# Side-chain swaps in a minibinder against a DUF6036 protein

The starting design is a 63-residue minibinder that rests two of its helices against the target, a DUF6036 domain-containing protein from Mycobacteriales.

Target sequence: MRRDQLEHAIRAACQIAGLTEVIIVGSQAILGTYTEDELPFYATRSAEVDVLPIADGSDEIARLADEIEGVAGEFSPFAELHGFNIDGVDLQTSALPEGWRGRLVKVQNPNTAAPSGEPQFIGWCLDKEDLCVAKLCALREKDQNFVDALITANLVDPRVITTRLTTVPEAHRPAAERAAHWLAHRTSSAGGG

Starting binder: SRYMAVLEIIAALVKQALDNGDSVEVLIERLRAAVGPDPAFDEWARLMYEKRQAKRAEREGRR

Predicted complex (target, then binder):
């Protein structure tokens, strides 16, 4: 995806949910830190923006996530018209390291604004290494390709990723152990990537 | 366009069916009544229904 499509997704998600700010997770959160011109091929392949609504209580978050997906999700008229979809997420499909909320990357500019030009909605994108932690805890082939491409391009620090893997919630500890093993063997096999 | 107008109808009927606990077969029956029989629209409606149903079930399983 492109940075301008992320900015579009932020304003659309905020308008659908009646919010002024949202959290961006998943692979396209990387567009908060780097533009598509700076990213390797495997970091730009997704056509999905994953949005975590900012609201009080898990029930309200789930309701807003369902509303976003119902309007702009996969197979929606929005997705057909714009060539990308917006997934509403309501929690913890990802393992996130301690302190991740304090490392969010702010995206706010005239392109994230309501049609009137005000307000400028805010997308809070996951930090690049926190995003890699979440991806490696999922450890699908596409997640491995995503993180490997970013490490190979010197866009993320594998030592920071390794350290943060130790701080994921206990429920995700087995996934973080598999992630740490993959990351260590990647470096060993590649001769120090 | 006619195509995009039908997709809007599908989206509305999918939401209604899921909110009421209706089956995908009930959804497709309503769709055919609304826009006439078309296998491509039936498949689109089925895919949207199944995607959203699975996501709602995932969210409910965490409550």
């Amino acid at each position: 995806m492109r940075r301008d499509q992320l900015e579009h997704a932020i304003r659309a998600a905020c308008q659908i949910a009646g919010l002024t700010e949202v959290i961006i997770v998943g692979s396209q959160a990387i567009l908060g830190t780097y533009t598509e011109d700076e990213l390797p091929f495997y970091a730009t392949r997704s056509a999905e923006v994953d949005v975590l609504p900012i609201a009080d209580g898990s029930d309200e978050i789930a309701r807003l996530a369902d509303e976003i997906e119902g309007v702009a999700g996969e197979f929606s008229p929005f997705a057909e018209l714009h060539g990308f979809n917006i997934d509403g997420v309501d929690l913890q499909t990802s393992a996130l390291p301690e302190g991740w909320r304090g490392r969010l990357v702010k995206v706010q500019n005239p392109n994230t604004a309501a049609p009137s030009g005000e307000p400028q909605f805010i997308g809070w994108c996951l930090d690049k290494e926190d995003l890699c932690v979440a991806k490696l805890c999922a450890l699908r082939e596409k997640d491995q390709n995503f993180v490997d491409a970013l490490i190979t391009a010197n866009l993320v620090d594998p030592r920071v990723i390794t350290t943060r893997l130790t701080t994921v919630p206990e429920a995700h500890r087995p996934a973080a152990e598999r992630a740490a093993h993959w990351l260590a063997h990647r470096t060993s096999s590649a001769g120090g990537g | 366009s006619r195509y995009m107008a039908v997709l809007e109808i599908i989206a509305a009927l999918v939401k209604q069916a899921l909110d009421n606990g209706d089956s995908v077969e009930v959804l497709i029956e309503r769709l055919r009544a609304a826009v006439g029989p078309d296998p491509a629209f039936d498949e689109w409606a089925r895919l949207m229904y199944e995607k959203r149903q699975a996501k709602r079930a995932e969210r409910e399983g965490r409550r």

Every structure and outcome here comes from a prediction model's picture of the interface, and none from an experiment.

The binder's helix 1 lays Y3, M4, L7, E8 and A11 over the target's P77 and E80. Helix 3 begins its part of the interface with W44, L47 and M48 around the target's loop residue F75. It continues with a basic stretch, K51, R52, K55, R56, R59 and R62, facing the target's acidic D66, E69, E74, D87 and D90. Each step makes one swap in the running best and is compared with it.

## Helix 3 along F75 and D66

The first step, M48F, brings a large predicted gain. The binder's methionine touched only the target's F75, while the phenylalanine reaches both F75 and S76. Farther along the helix, the binder's R59 picks up contact with the target's A62. A broad, rigid ring probably covers this loop better than a flexible chain does. F48 joins the running best.

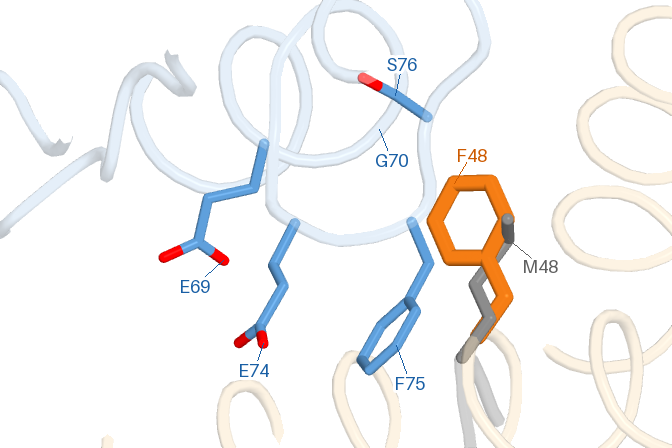
M48F beside the target's E69, G70, E74, F75 and S76, with the old side chain in gray, the new one in orange and target residues in blue. Throughout, dashed lines are the polar contacts of just the one model drawn; the text goes by what most predictions agree on, which may be fewer bonds.

With R56W, the design is expected to be a much weaker binder. The arginine lay against the target's D66 and formed a salt bridge with it. Tryptophan adds bulk and cannot pair with that charge, though the variant's placement is too uncertain to show what the ring does. R56 stays.

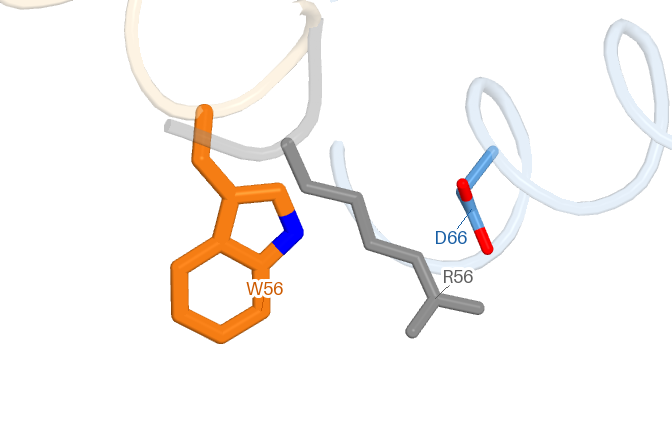
R56W near the target's D66, with the variant laid onto the earlier design's pose.

## Helix 1 over P77

E8F is computed to be favorable. Both side chains rest on the target's P77, so the contacts alone do not explain the difference. Aromatic rings often stack well on proline, and removing a negative charge may help against so acidic a surface. The running best now carries F8 and F48.

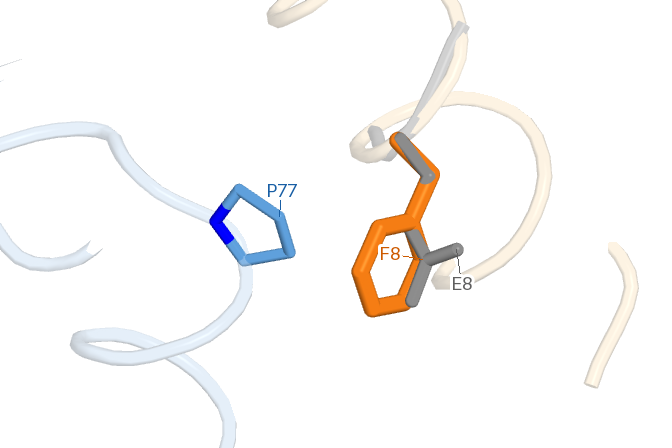
E8F next to the target's P77.

## Around the E74–S76 loop

K51Y comes with a large predicted loss and is dropped. The binder's lysine does two jobs, forming a salt bridge with the target's E74 and leaning on F75. Tyrosine could in principle supply the packing but not the charge, and the model finds no reliable way to seat this variant.

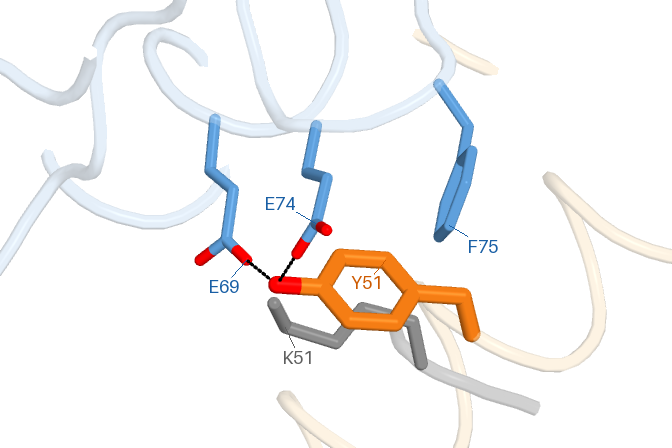
K51Y with the target's E69, E74 and F75.

Back at binder position 48, F48D is computed to be strongly unfavorable. Aspartate still touches the target's F75 but no longer reaches S76, and added contacts from the binder's K51 and R59 do not make up for it. The likely cost is a small, charged group where a ring covered a hydrophobic neighbor. F48 remains.

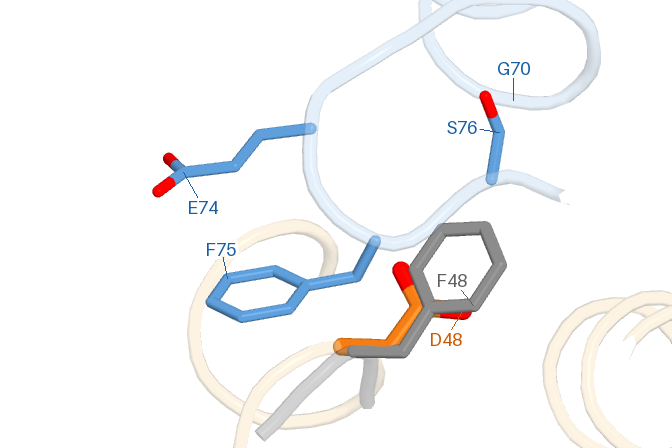
F48D with the target's G70, E74, F75 and S76.

The K51S variant is expected to bind far more weakly, and it is set aside. Serine is too short to replace the lysine's reach to the target's E74 and F75, and no dependable binding position emerges. A large neutral residue and a small one have now fared alike, which suggests that the positive charge matters.

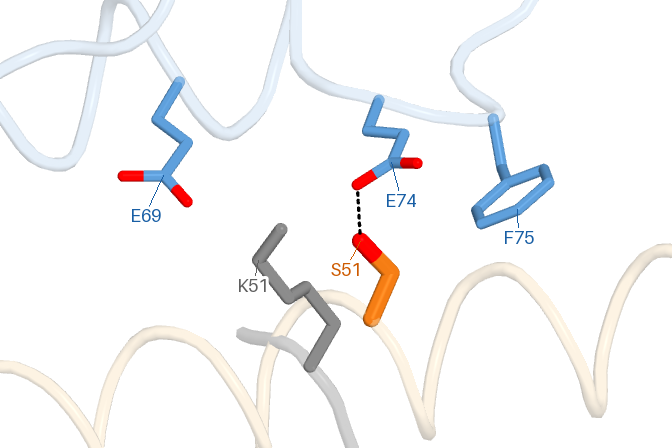
K51S with the target's E69, E74 and F75.

F48N gives a large predicted loss. Asparagine touches the target's F75 and hydrogen-bonds to its backbone, but gives up S76. Elsewhere, the binder's W44 loses its own bond to that backbone while gaining contact with P77. The binder's R59 also loses its salt bridge to E69, and R62 leaves Q92. One new hydrogen bond seems a poor trade for the ring, which is kept.

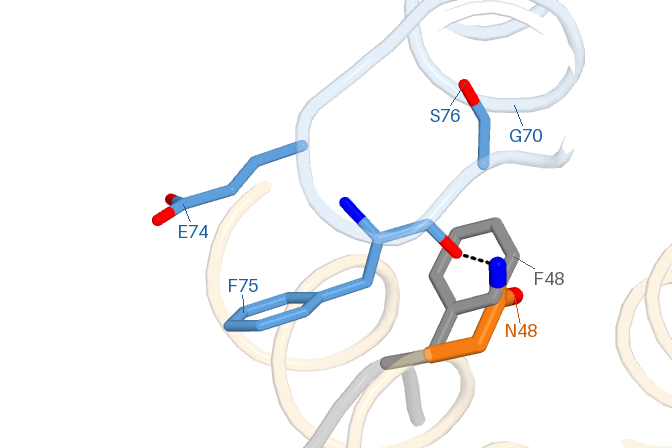
F48N with the target's G70, E74, F75 and S76.

The next step, F48T, is also computed to be highly unfavorable. Threonine is short and branched, with little surface to spread over the target's F75 and S76. That is only a chemical guess, since the predicted arrangement is unreliable. The running best is unchanged.

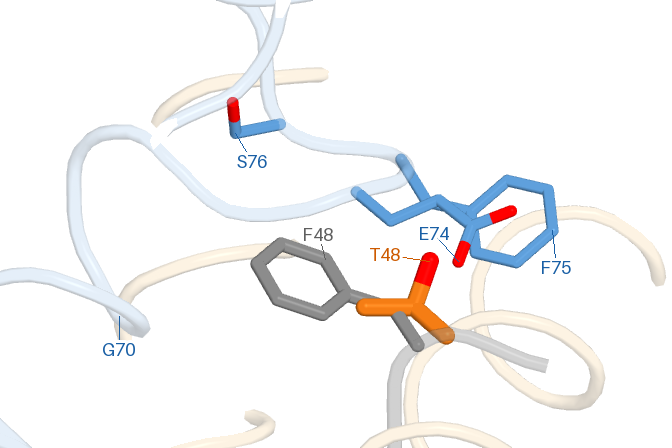
F48T with the target's G70, E74, F75 and S76.

One residue earlier in the binder, L47I produces a large predicted loss. Leucine and isoleucine both contact the target's F75, so the contacts offer no explanation. Isoleucine branches closer to the backbone, which may suit the helix or the local fit less well. L47 is retained.

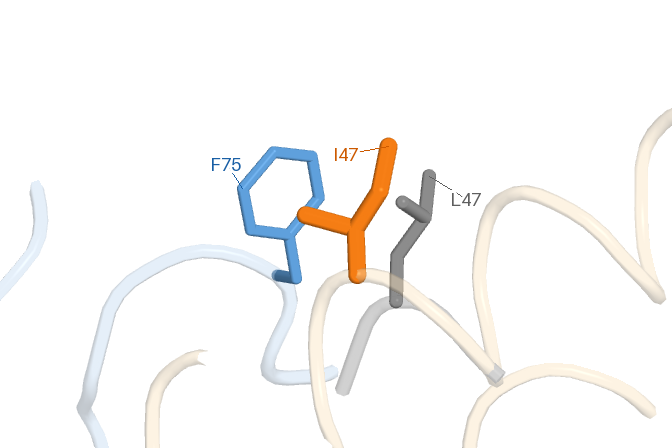
L47I beside the target's F75.

## The acidic face near D66 and E69

R59H is expected to make a much weaker binder. The arginine lies across the target's A62 and A65, forms salt bridges with D66 and E69, and hydrogen-bonds to the backbone of G88. Histidine is shorter and mostly neutral, so it is unlikely to do all of that. The model cannot place the variant with confidence, and R59 stays.

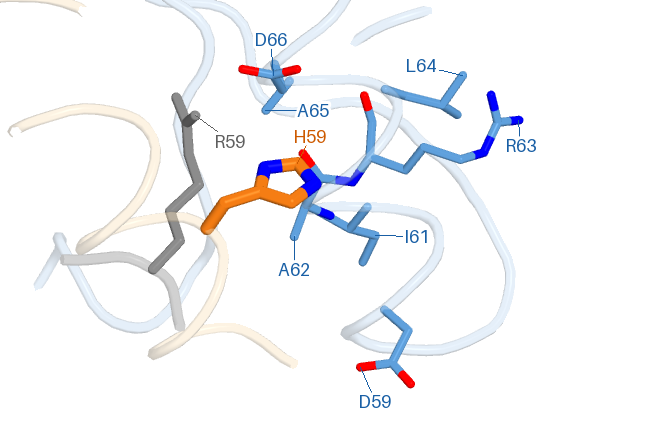
R59H, laid onto the earlier design's pose, with the target's D59 and I61 through D66.

For R52A, the result is a large predicted loss. The binder's arginine pairs with the target's D66 and lies over G70, where the absence of a side chain allows a close approach. Alanine has neither the charge nor the length for this, which may be why its docking is uncertain. The swap is discarded.

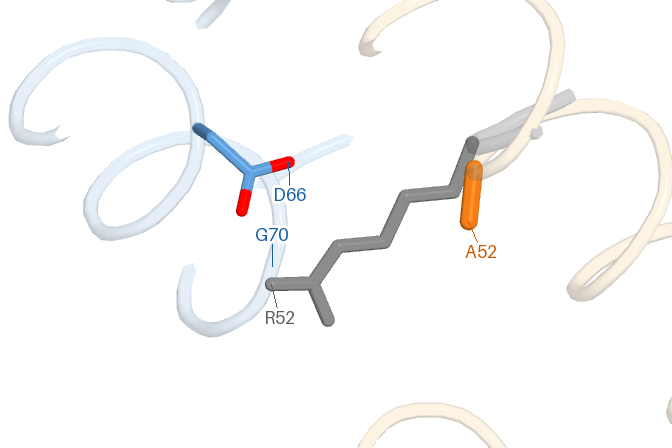
R52A near the target's D66 and G70, with the variant laid onto the earlier design's pose.

## From F75 to E80

F48Q is computed to be strongly unfavorable, so phenylalanine stays. Glutamine is longer than the other polar residues tried here, yet it yields no trustworthy arrangement against the target's F75 and S76. Taken together, the swaps at binder position 48 suggest a preference for a large nonpolar surface.

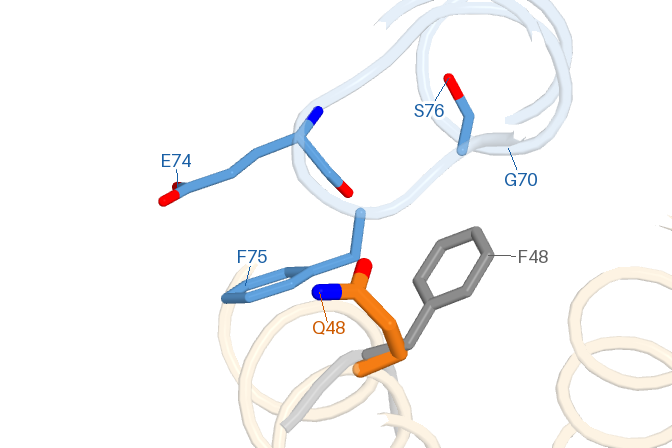
F48Q, laid onto the earlier design's pose, with the target's G70, E74, F75 and S76.

After W44R, the design is expected to be a stronger binder. Tryptophan packed against the target's F75 and hydrogen-bonded to its backbone. Arginine keeps both interactions, then adds a hydrogen bond to the backbone of S76 and a salt bridge with E80. Those additions probably outweigh the contact lost between the binder's A11 and the target's P77. R44 joins F8 and F48 in the running best.

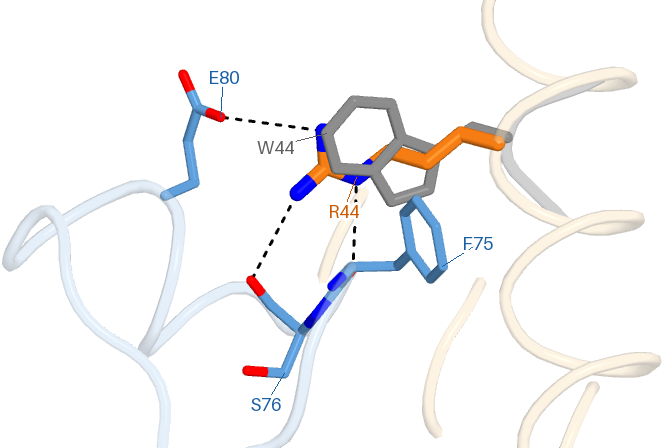
W44R with the target's F75, S76 and E80.

On helix 1, Y3H is computed to be about neutral. The tyrosine rested against the target's E80, whereas histidine hydrogen-bonds to it, and the binder's A11 regains contact with P77. The two ways of meeting E80 appear roughly equivalent. The running best keeps Y3.

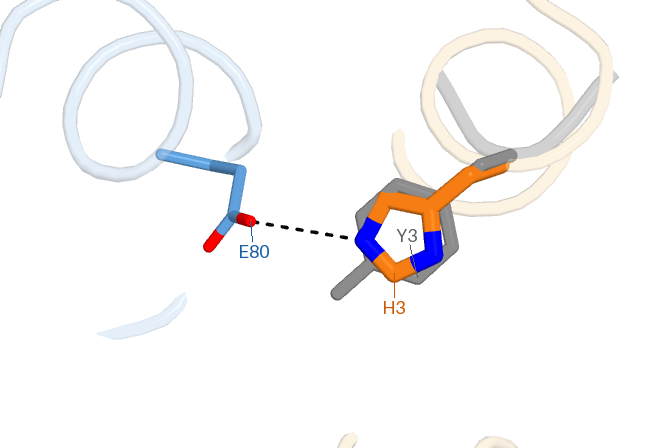
Y3H next to the target's E80.

L47F leads to a large predicted loss and is not kept. Leucine sat against the target's F75, but with phenylalanine the model settles on no convincing fit. Since isoleucine also fared poorly, this position seems to depend on leucine's particular shape, even though a ring helped right next door.

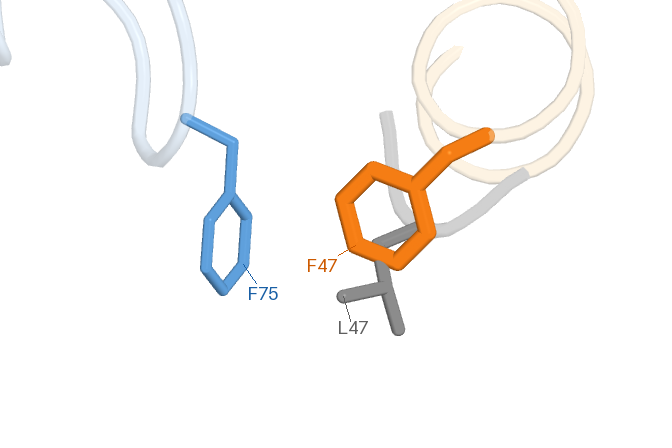
L47F beside the target's F75.

## The target's D66

The R56M swap is computed to be unfavorable. Methionine only grazes the target's D66, where arginine supplied both packing and a salt bridge, although the binder's A11 again touches P77. Both neutral replacements at this position lose ground, pointing to the charge pair as the useful feature. R56 stays.

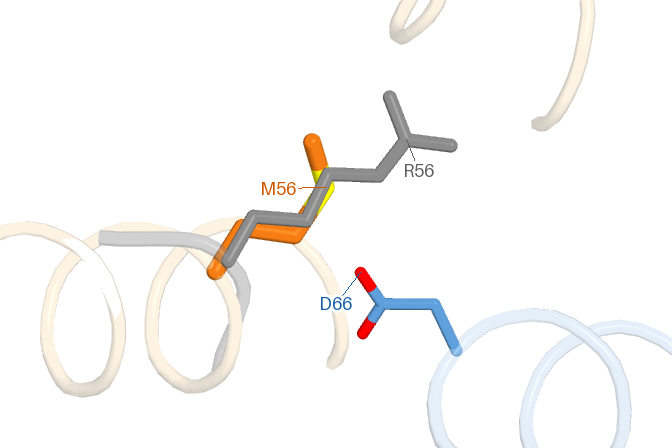
R56M next to the target's D66.

## The whole interface

The best design overall carries E8F, W44R and M48F, and it is expected to be a much stronger binder than the starting design. Its interface is predicted with confidence.

Final binder: SRYMAVLFIIAALVKQALDNGDSVEVLIERLRAAVGPDPAFDERARLFYEKRQAKRAEREGRR

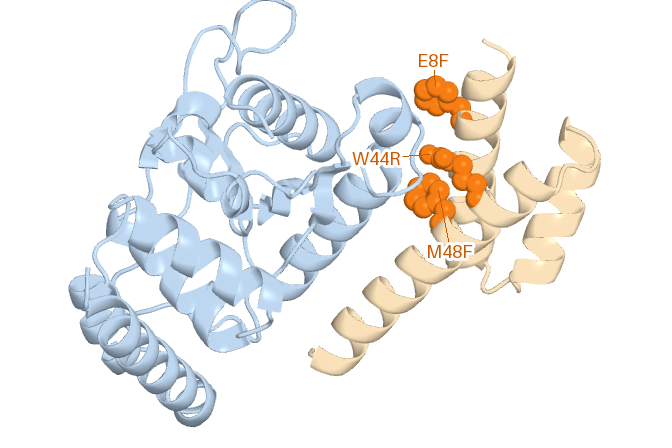
The final complex, with the target in pale blue, the binder in pale orange and the side chains that differ from the start as orange spheres.

The predictions favor a closely fitted nonpolar cluster around the target's F75, with leucine at binder position 47 and phenylalanine at 48. Beside it, they prefer an arginine at 44 that can reach the loop backbone and E80. On helix 1, they favor an aromatic ring at 8 over the target's P77, while position 3 accepts tyrosine or histidine.

Along the rest of helix 3, the predictions favor long, positively charged side chains. The binder's K51 pairs with the target's E48 and E74, R52 and R56 with D66, and R59 with E69. The binder's K55 and R62 also form salt bridges, but were never varied. The swaps the predictions argue against are polar or acidic residues at 48, isoleucine or phenylalanine at 47, and neutral replacements at 51, 52, 56 or 59.